This site poses a problem of mixed chemistry. It lies on the helices of tubulin-specific chaperone A from Russulaceae, where arginines, lysines and acidic residues crowd around a few aliphatic and aromatic side chains. A binder must cover the nonpolar patches while finding partners for the charges it buries. All structures and binding outcomes here are computed, and none comes from an assay.

Target: MSDSAATRRQLKIKAGVVKRYQKELALYRTEVVENERKLRSFTDTAASTNEGESWDVRNAASLVRESENMVRDTTTRLERAAGELEDLLKSAKRNAELEQDPQLRNAETVLAAVSSA

Starting antibody Fv: VH: QVQLVQSGAEVKKPGSSVKVSCKASGGTITHFPVGWVRQAPGQGLEWVGSVFAGLDEINYARKFQGRVTITADKSSNIAYMELTSLRFEDTAVYYCARATVLPLPGGGFSDYYVMDVWGQGTTVTVSS VL: QSALTQPPSASGSPGQSVTISCTGTYNDDEDYIGVSWYQQHAGKVPKLMIFEDSERLSGVPDRFSGSKSGNTASLTVSGLQAEDEADYYCSSQSADSYTFVFGGGTKLTVL

Numbering is sequential along each chain. H: and L: mark the antibody's heavy and light chains, and unprefixed residues belong to the target. The starting design is the first lead.

## Round 1: CDR-H1 and CDR-L3

Given H:T30K and L:A95Q, the model expects essentially unaltered binding, so neither is kept. Lysine, like threonine, only grazes L27 and E31. Glutamine preserves alanine's packing on I13 and its hydrogen bond to R20, which comes from the backbone and so needs no particular side chain.

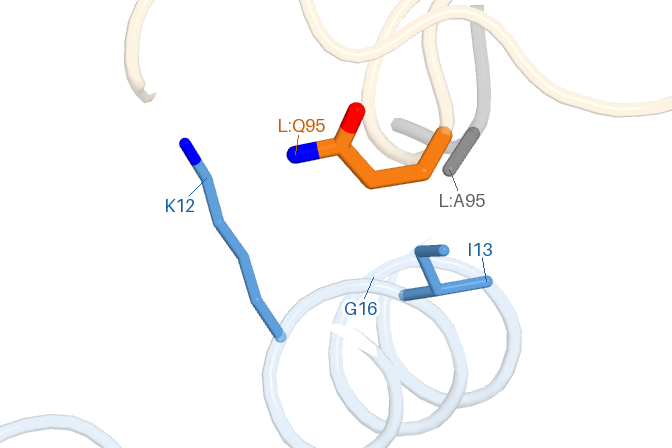
L:A95Q near K12, I13 and G16, with the old side chain gray, the new one orange and target residues blue. These views use one predicted model apiece and draw its polar contacts as dashes; the discussion ignores those that don't recur across predictions.

## Round 2: CDR-H2 and CDR-L1

Predicted binding with H:G54R and L:Y26F is weaker than for the current lead. Arginine packs against L27, which glycine hardly reaches, but phenylalanine gives up tyrosine's contact with R9. The pose shifts, separating H:H31 from Y28 and H:F52 from E24. Those losses probably outweigh the gain, and the pair is dropped.

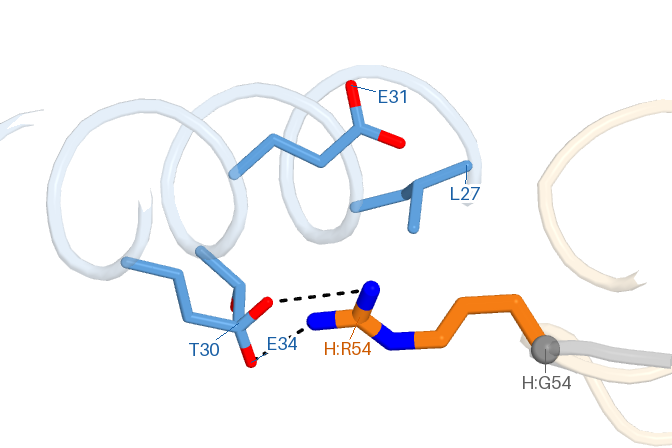
H:G54R near L27, E31 and E34, with the old binder overlaid on the new pose.

## Round 3: CDR-H2 and CDR-L1

H:L55Y with L:D28L strongly disfavors binding in the model and is discarded. Tyrosine retains leucine's contacts with K23, E24 and L27, even adding a hydrogen bond to the E24 backbone. The light-chain leucine loses aspartate's backbone hydrogen bond to K12 and removes a negative charge near that lysine. Either substitution could be responsible.

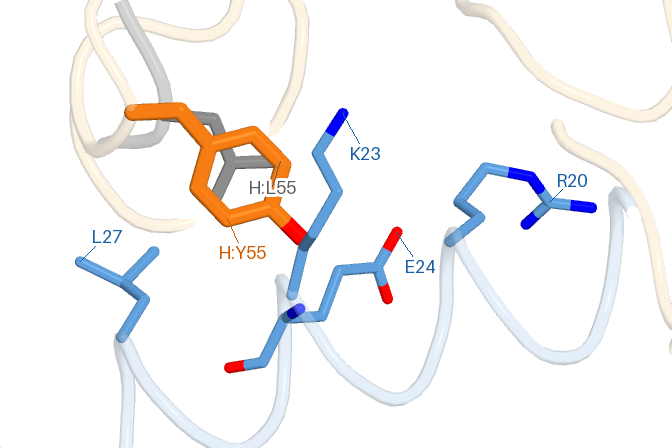
H:L55Y beside K23, E24 and L27.

## Round 4: CDR-H3

H:D111A with H:Y113T seems to hurt predicted binding, so the lead stands. Alanine removes an acid uncomfortably close to E84 and keeps the backbone bond to R20, but stops packing on V17. Threonine loses tyrosine's hydrogen bond to E24. Shortening both side chains may cost more than relieving the repulsion returns.

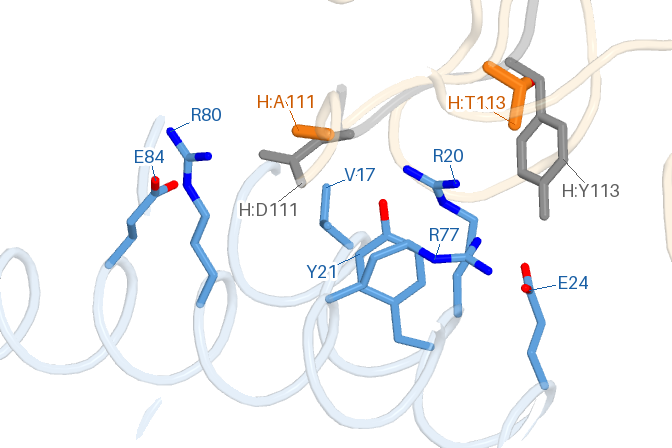
H:D111A and H:Y113T among V17, R20, E24 and E84.

## Round 5: CDR-H3

The H:V101Y, H:D111H variant is predicted to bind more tightly and becomes the current lead. Valine touches only R77, whereas tyrosine also packs on Y21 and E24 and hydrogen-bonds to R20 and E24. Histidine gives up V17, but removes the negative charge near E84 and adds a backbone bond to Y21. Better filling and less repulsion are both plausible contributions.

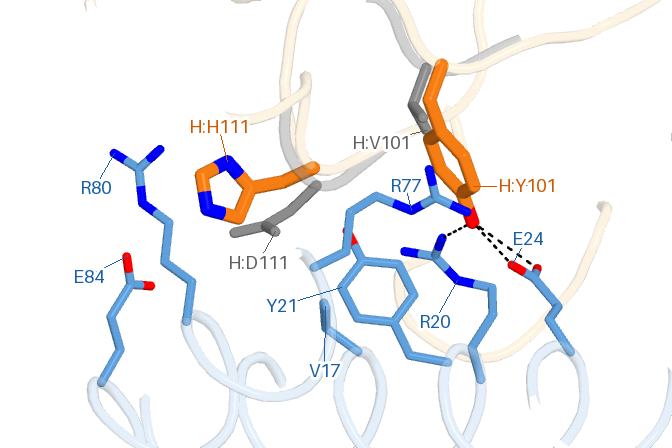
H:V101Y and H:D111H among R20, Y21, E24, R77 and E84.

## Round 6: CDR-H3 and CDR-L3

On this prediction, H:L104F and L:Y98F make little difference, and neither is retained. H:L104 only skims R80, while L:Y98 packs on R20 and hydrogen-bonds to E24. Neither phenylalanine holds a steady contact. The pose shifts and H:Y101 loses E24, but new packing on R9, I13 and R20 may compensate.

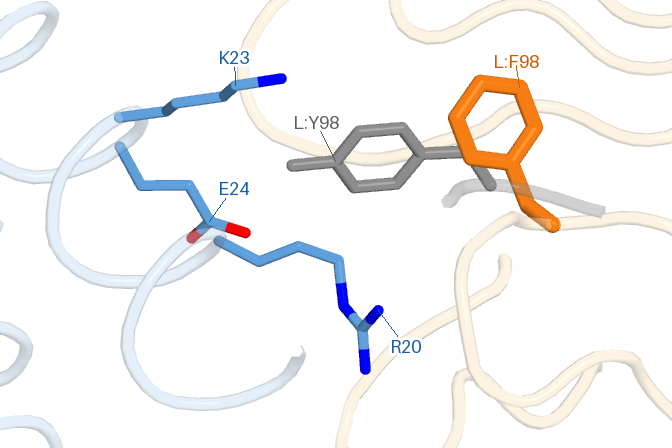
L:Y98F near R20, K23 and E24.

## Round 7: CDR-H2 and CDR-H3

Given H:L55I and H:F109M, the model expects greatly diminished binding, and both are set aside. Isoleucine still meets K23 and L27. Methionine keeps R77 but loses D73, suggesting that a flat ring covers this surface better. That modest change does not fully explain so large a drop.

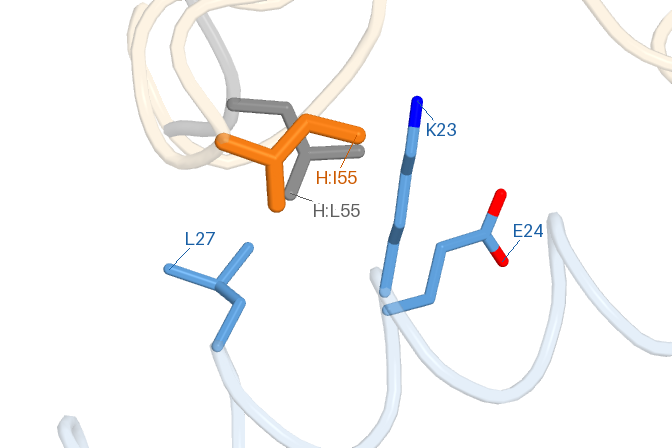
H:L55I beside K23, E24 and L27.

## Round 8: CDR-H3 and CDR-L1

With H:Y101F and L:Y32E, computed binding strength falls below that of the current lead, which stays. Phenylalanine packs on R20 and Y21, but loses tyrosine's hydrogen bonds to R20 and E24 and its packing on E24 and R77. L:32 only brushes R9 either way, so the missing hydroxyl is the likelier cause.

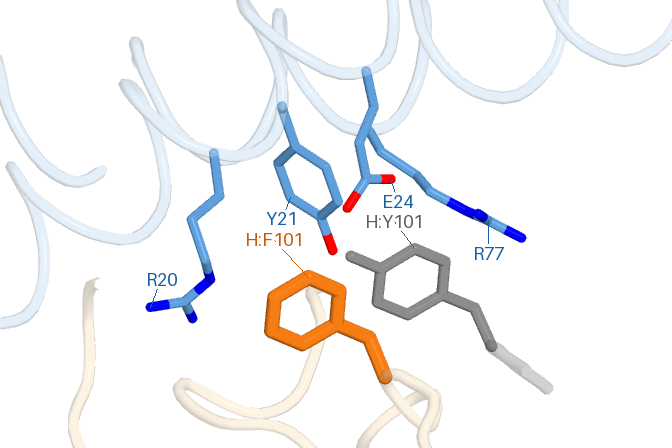
H:Y101F among R20, Y21, E24 and R77.

## Round 9: CDR-H2 and CDR-H3

H:L55Y with H:F109H disfavors modelled binding and is not kept. Tyrosine matches leucine's contacts with K23 and L27. Histidine merely grazes R77 and R80, where phenylalanine lies against D73 and R77. A smaller, more polar ring appears to be a poor substitute, though H:L55Y may share the cost.

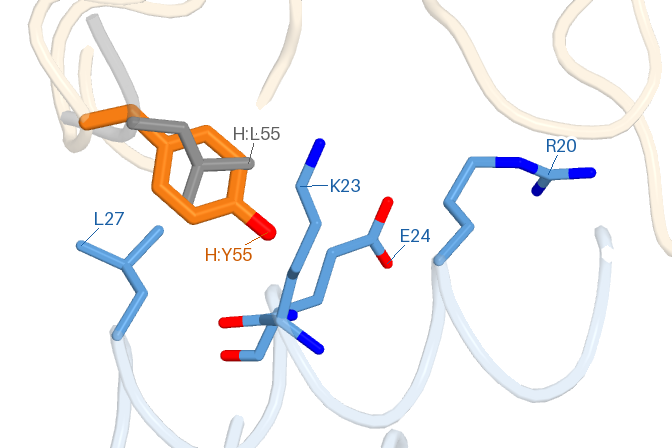
H:L55Y beside R20, K23 and L27.

## Round 10: CDR-H2 and CDR-L3

H:L55V with L:S97D seems to weaken predicted binding, leaving the lead unchanged. Valine retains K23 and L27, while aspartate, like serine, scarcely reaches R20 and forms no salt bridge. L:D28 even regains its backbone bond to K12, so the contacts do not explain the decline.

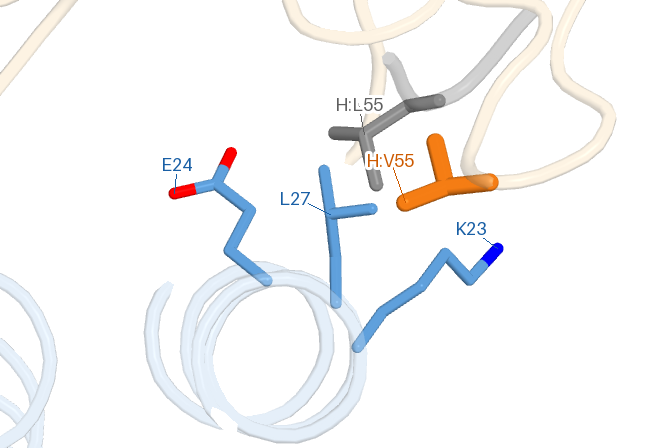
H:L55V beside K23, E24 and L27.

## Round 11: CDR-H3

The H:Y101Q, H:L104Y variant is expected to bind about as tightly as the current lead and does not replace it. Glutamine trades tyrosine's hydrogen bonds to R20 and E24 for bonds to Y21 and R77, and still packs on Y21. H:104 goes from a glancing contact with R80 to none. A neutral hydrogen-bonding group can apparently serve at H:101 without a ring.

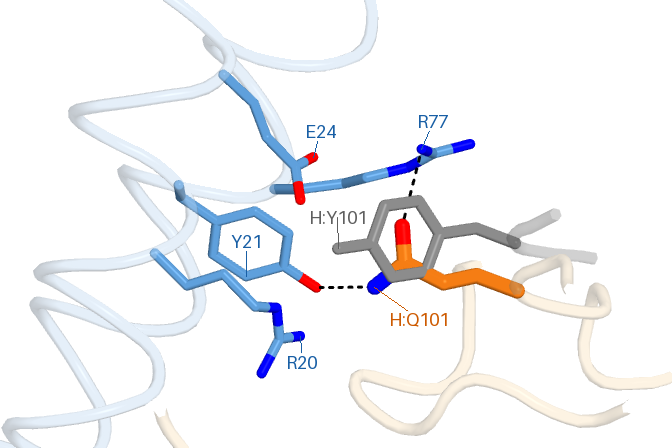
H:Y101Q among R20, Y21, E24 and R77.

## Round 12: CDR-H2

On this prediction, H:F52N and H:G54F make binding much weaker, and both are dropped. Asparagine loses phenylalanine's packing on E24 and L27. The new ring at H:54 reaches L27 and Y28, yet apparently cannot replace the old one. Losing glycine's backbone freedom could also strain the loop.

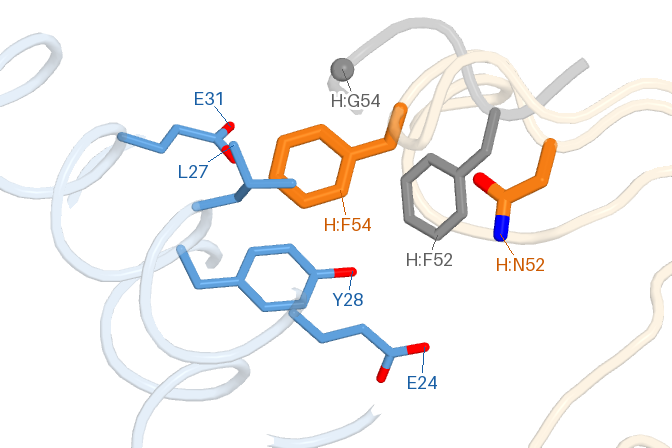
H:F52N and H:G54F near E24, L27 and Y28.

## Round 13: CDR-H1 and CDR-H3

Given H:F32Y and H:Y113Q, the model expects improved binding, and this becomes the current lead. H:32 makes no stable target contact either way, and glutamine gives up tyrosine's packing and hydrogen bond with E24. Meanwhile R20 exchanges its bonds to H:Y101 and H:H111 for bonds to L:Q93 and the L:S94 backbone. The benefit may come indirectly from this rearrangement, and neither substitution can take sole credit.

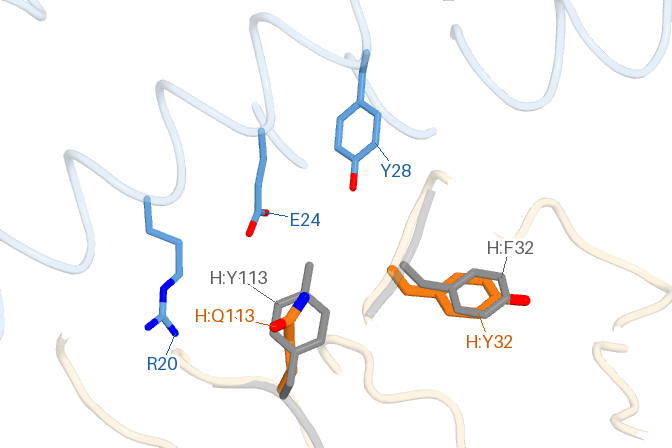
H:Y113Q and H:F32Y with R20, E24 and Y28.

## Round 14: CDR-H3 and CDR-L3

Predicted binding with H:Y101E and L:Y98F is weaker than for the current lead, so neither carries forward. Glutamate forms salt bridges with R20 and R77 and hydrogen-bonds to Y21. However, both tyrosines' hydrogen bonds to E24 disappear, although phenylalanine still packs on R20. Stripping E24 of donors while placing another acid nearby may outweigh the salt bridges.

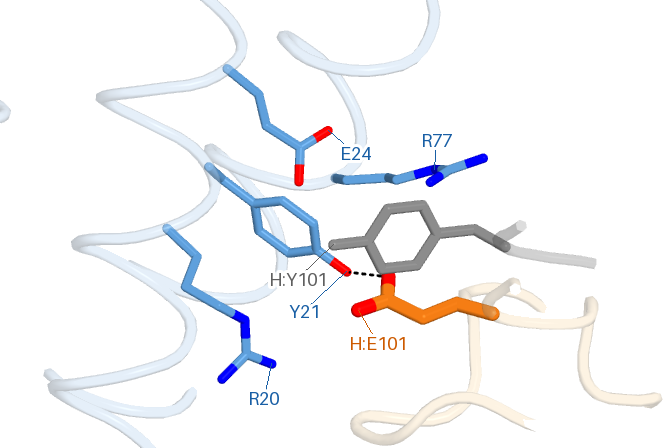
H:Y101E among R20, Y21, E24 and R77.

## Round 15: CDR-H3

H:Y101W with H:F109L strongly disfavors binding in the model and is discarded. Tryptophan keeps Y21 and R77 but loses E24. Leucine keeps R77 but loses phenylalanine's packing on D73 and backbone bond to R80. The pair probably weakens two anchors at once.

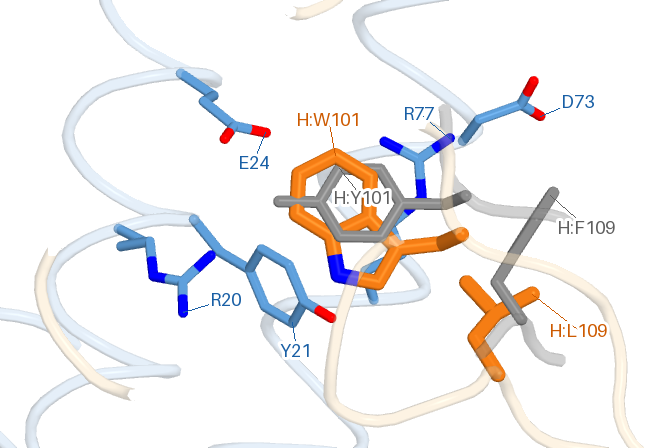
H:Y101W and H:F109L among Y21, E24, D73 and R77.

## What this target wants

The best design comes from round 13 and carries H:F32Y, H:V101Y, H:D111H and H:Y113Q. Its interface is confidently modelled, and it is predicted to bind far better than the start.

Final design: VH: QVQLVQSGAEVKKPGSSVKVSCKASGGTITHYPVGWVRQAPGQGLEWVGSVFAGLDEINYARKFQGRVTITADKSSNIAYMELTSLRFEDTAVYYCARATYLPLPGGGFSHYQVMDVWGQGTTVTVSS VL: QSALTQPPSASGSPGQSVTISCTGTYNDDEDYIGVSWYQQHAGKVPKLMIFEDSERLSGVPDRFSGSKSGNTASLTVSGLQAEDEADYYCSSQSADSYTFVFGGGTKLTVL

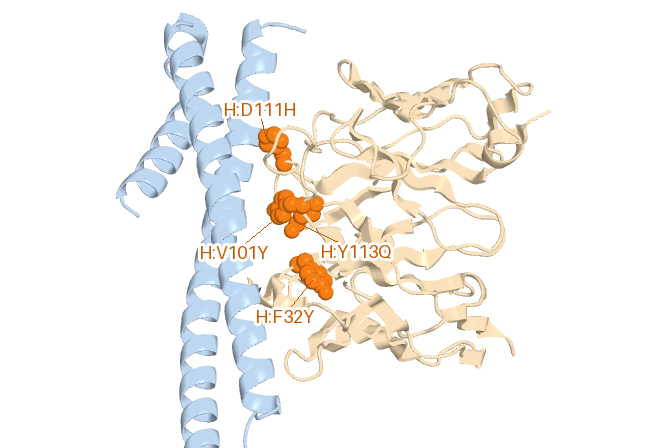
The final complex, with the target pale blue, the binder pale orange and side chains that differ from the start as orange spheres.

The predictions favor a neutral, hydrogen-bonding side chain at H:101, amid Y21, E24 and R77: tyrosine, or perhaps glutamine. They favor histidine at H:111, which ends up packing and hydrogen-bonding with E84, and phenylalanine at H:109 across D73 and R77. Around L27, they favor the hydrophobic H:F52 and H:L55, with glycine between them at H:54.

Polar contacts complete the modelled interface. H:H31 engages Y28, E31 and E66, H:E57 pairs with K23, and L:D31 and L:D96 meet the basic R9 and K12 patch. CDR-L3 surrounds R20, with L:Y98 also bonding to E24.

Because the substitutions come in pairs, individual verdicts remain inferences. Still, the predictions argue against an acid at H:101 or H:111, a ring without a hydroxyl at H:101, bulk at H:54, and replacing H:F52, H:L55 or H:F109.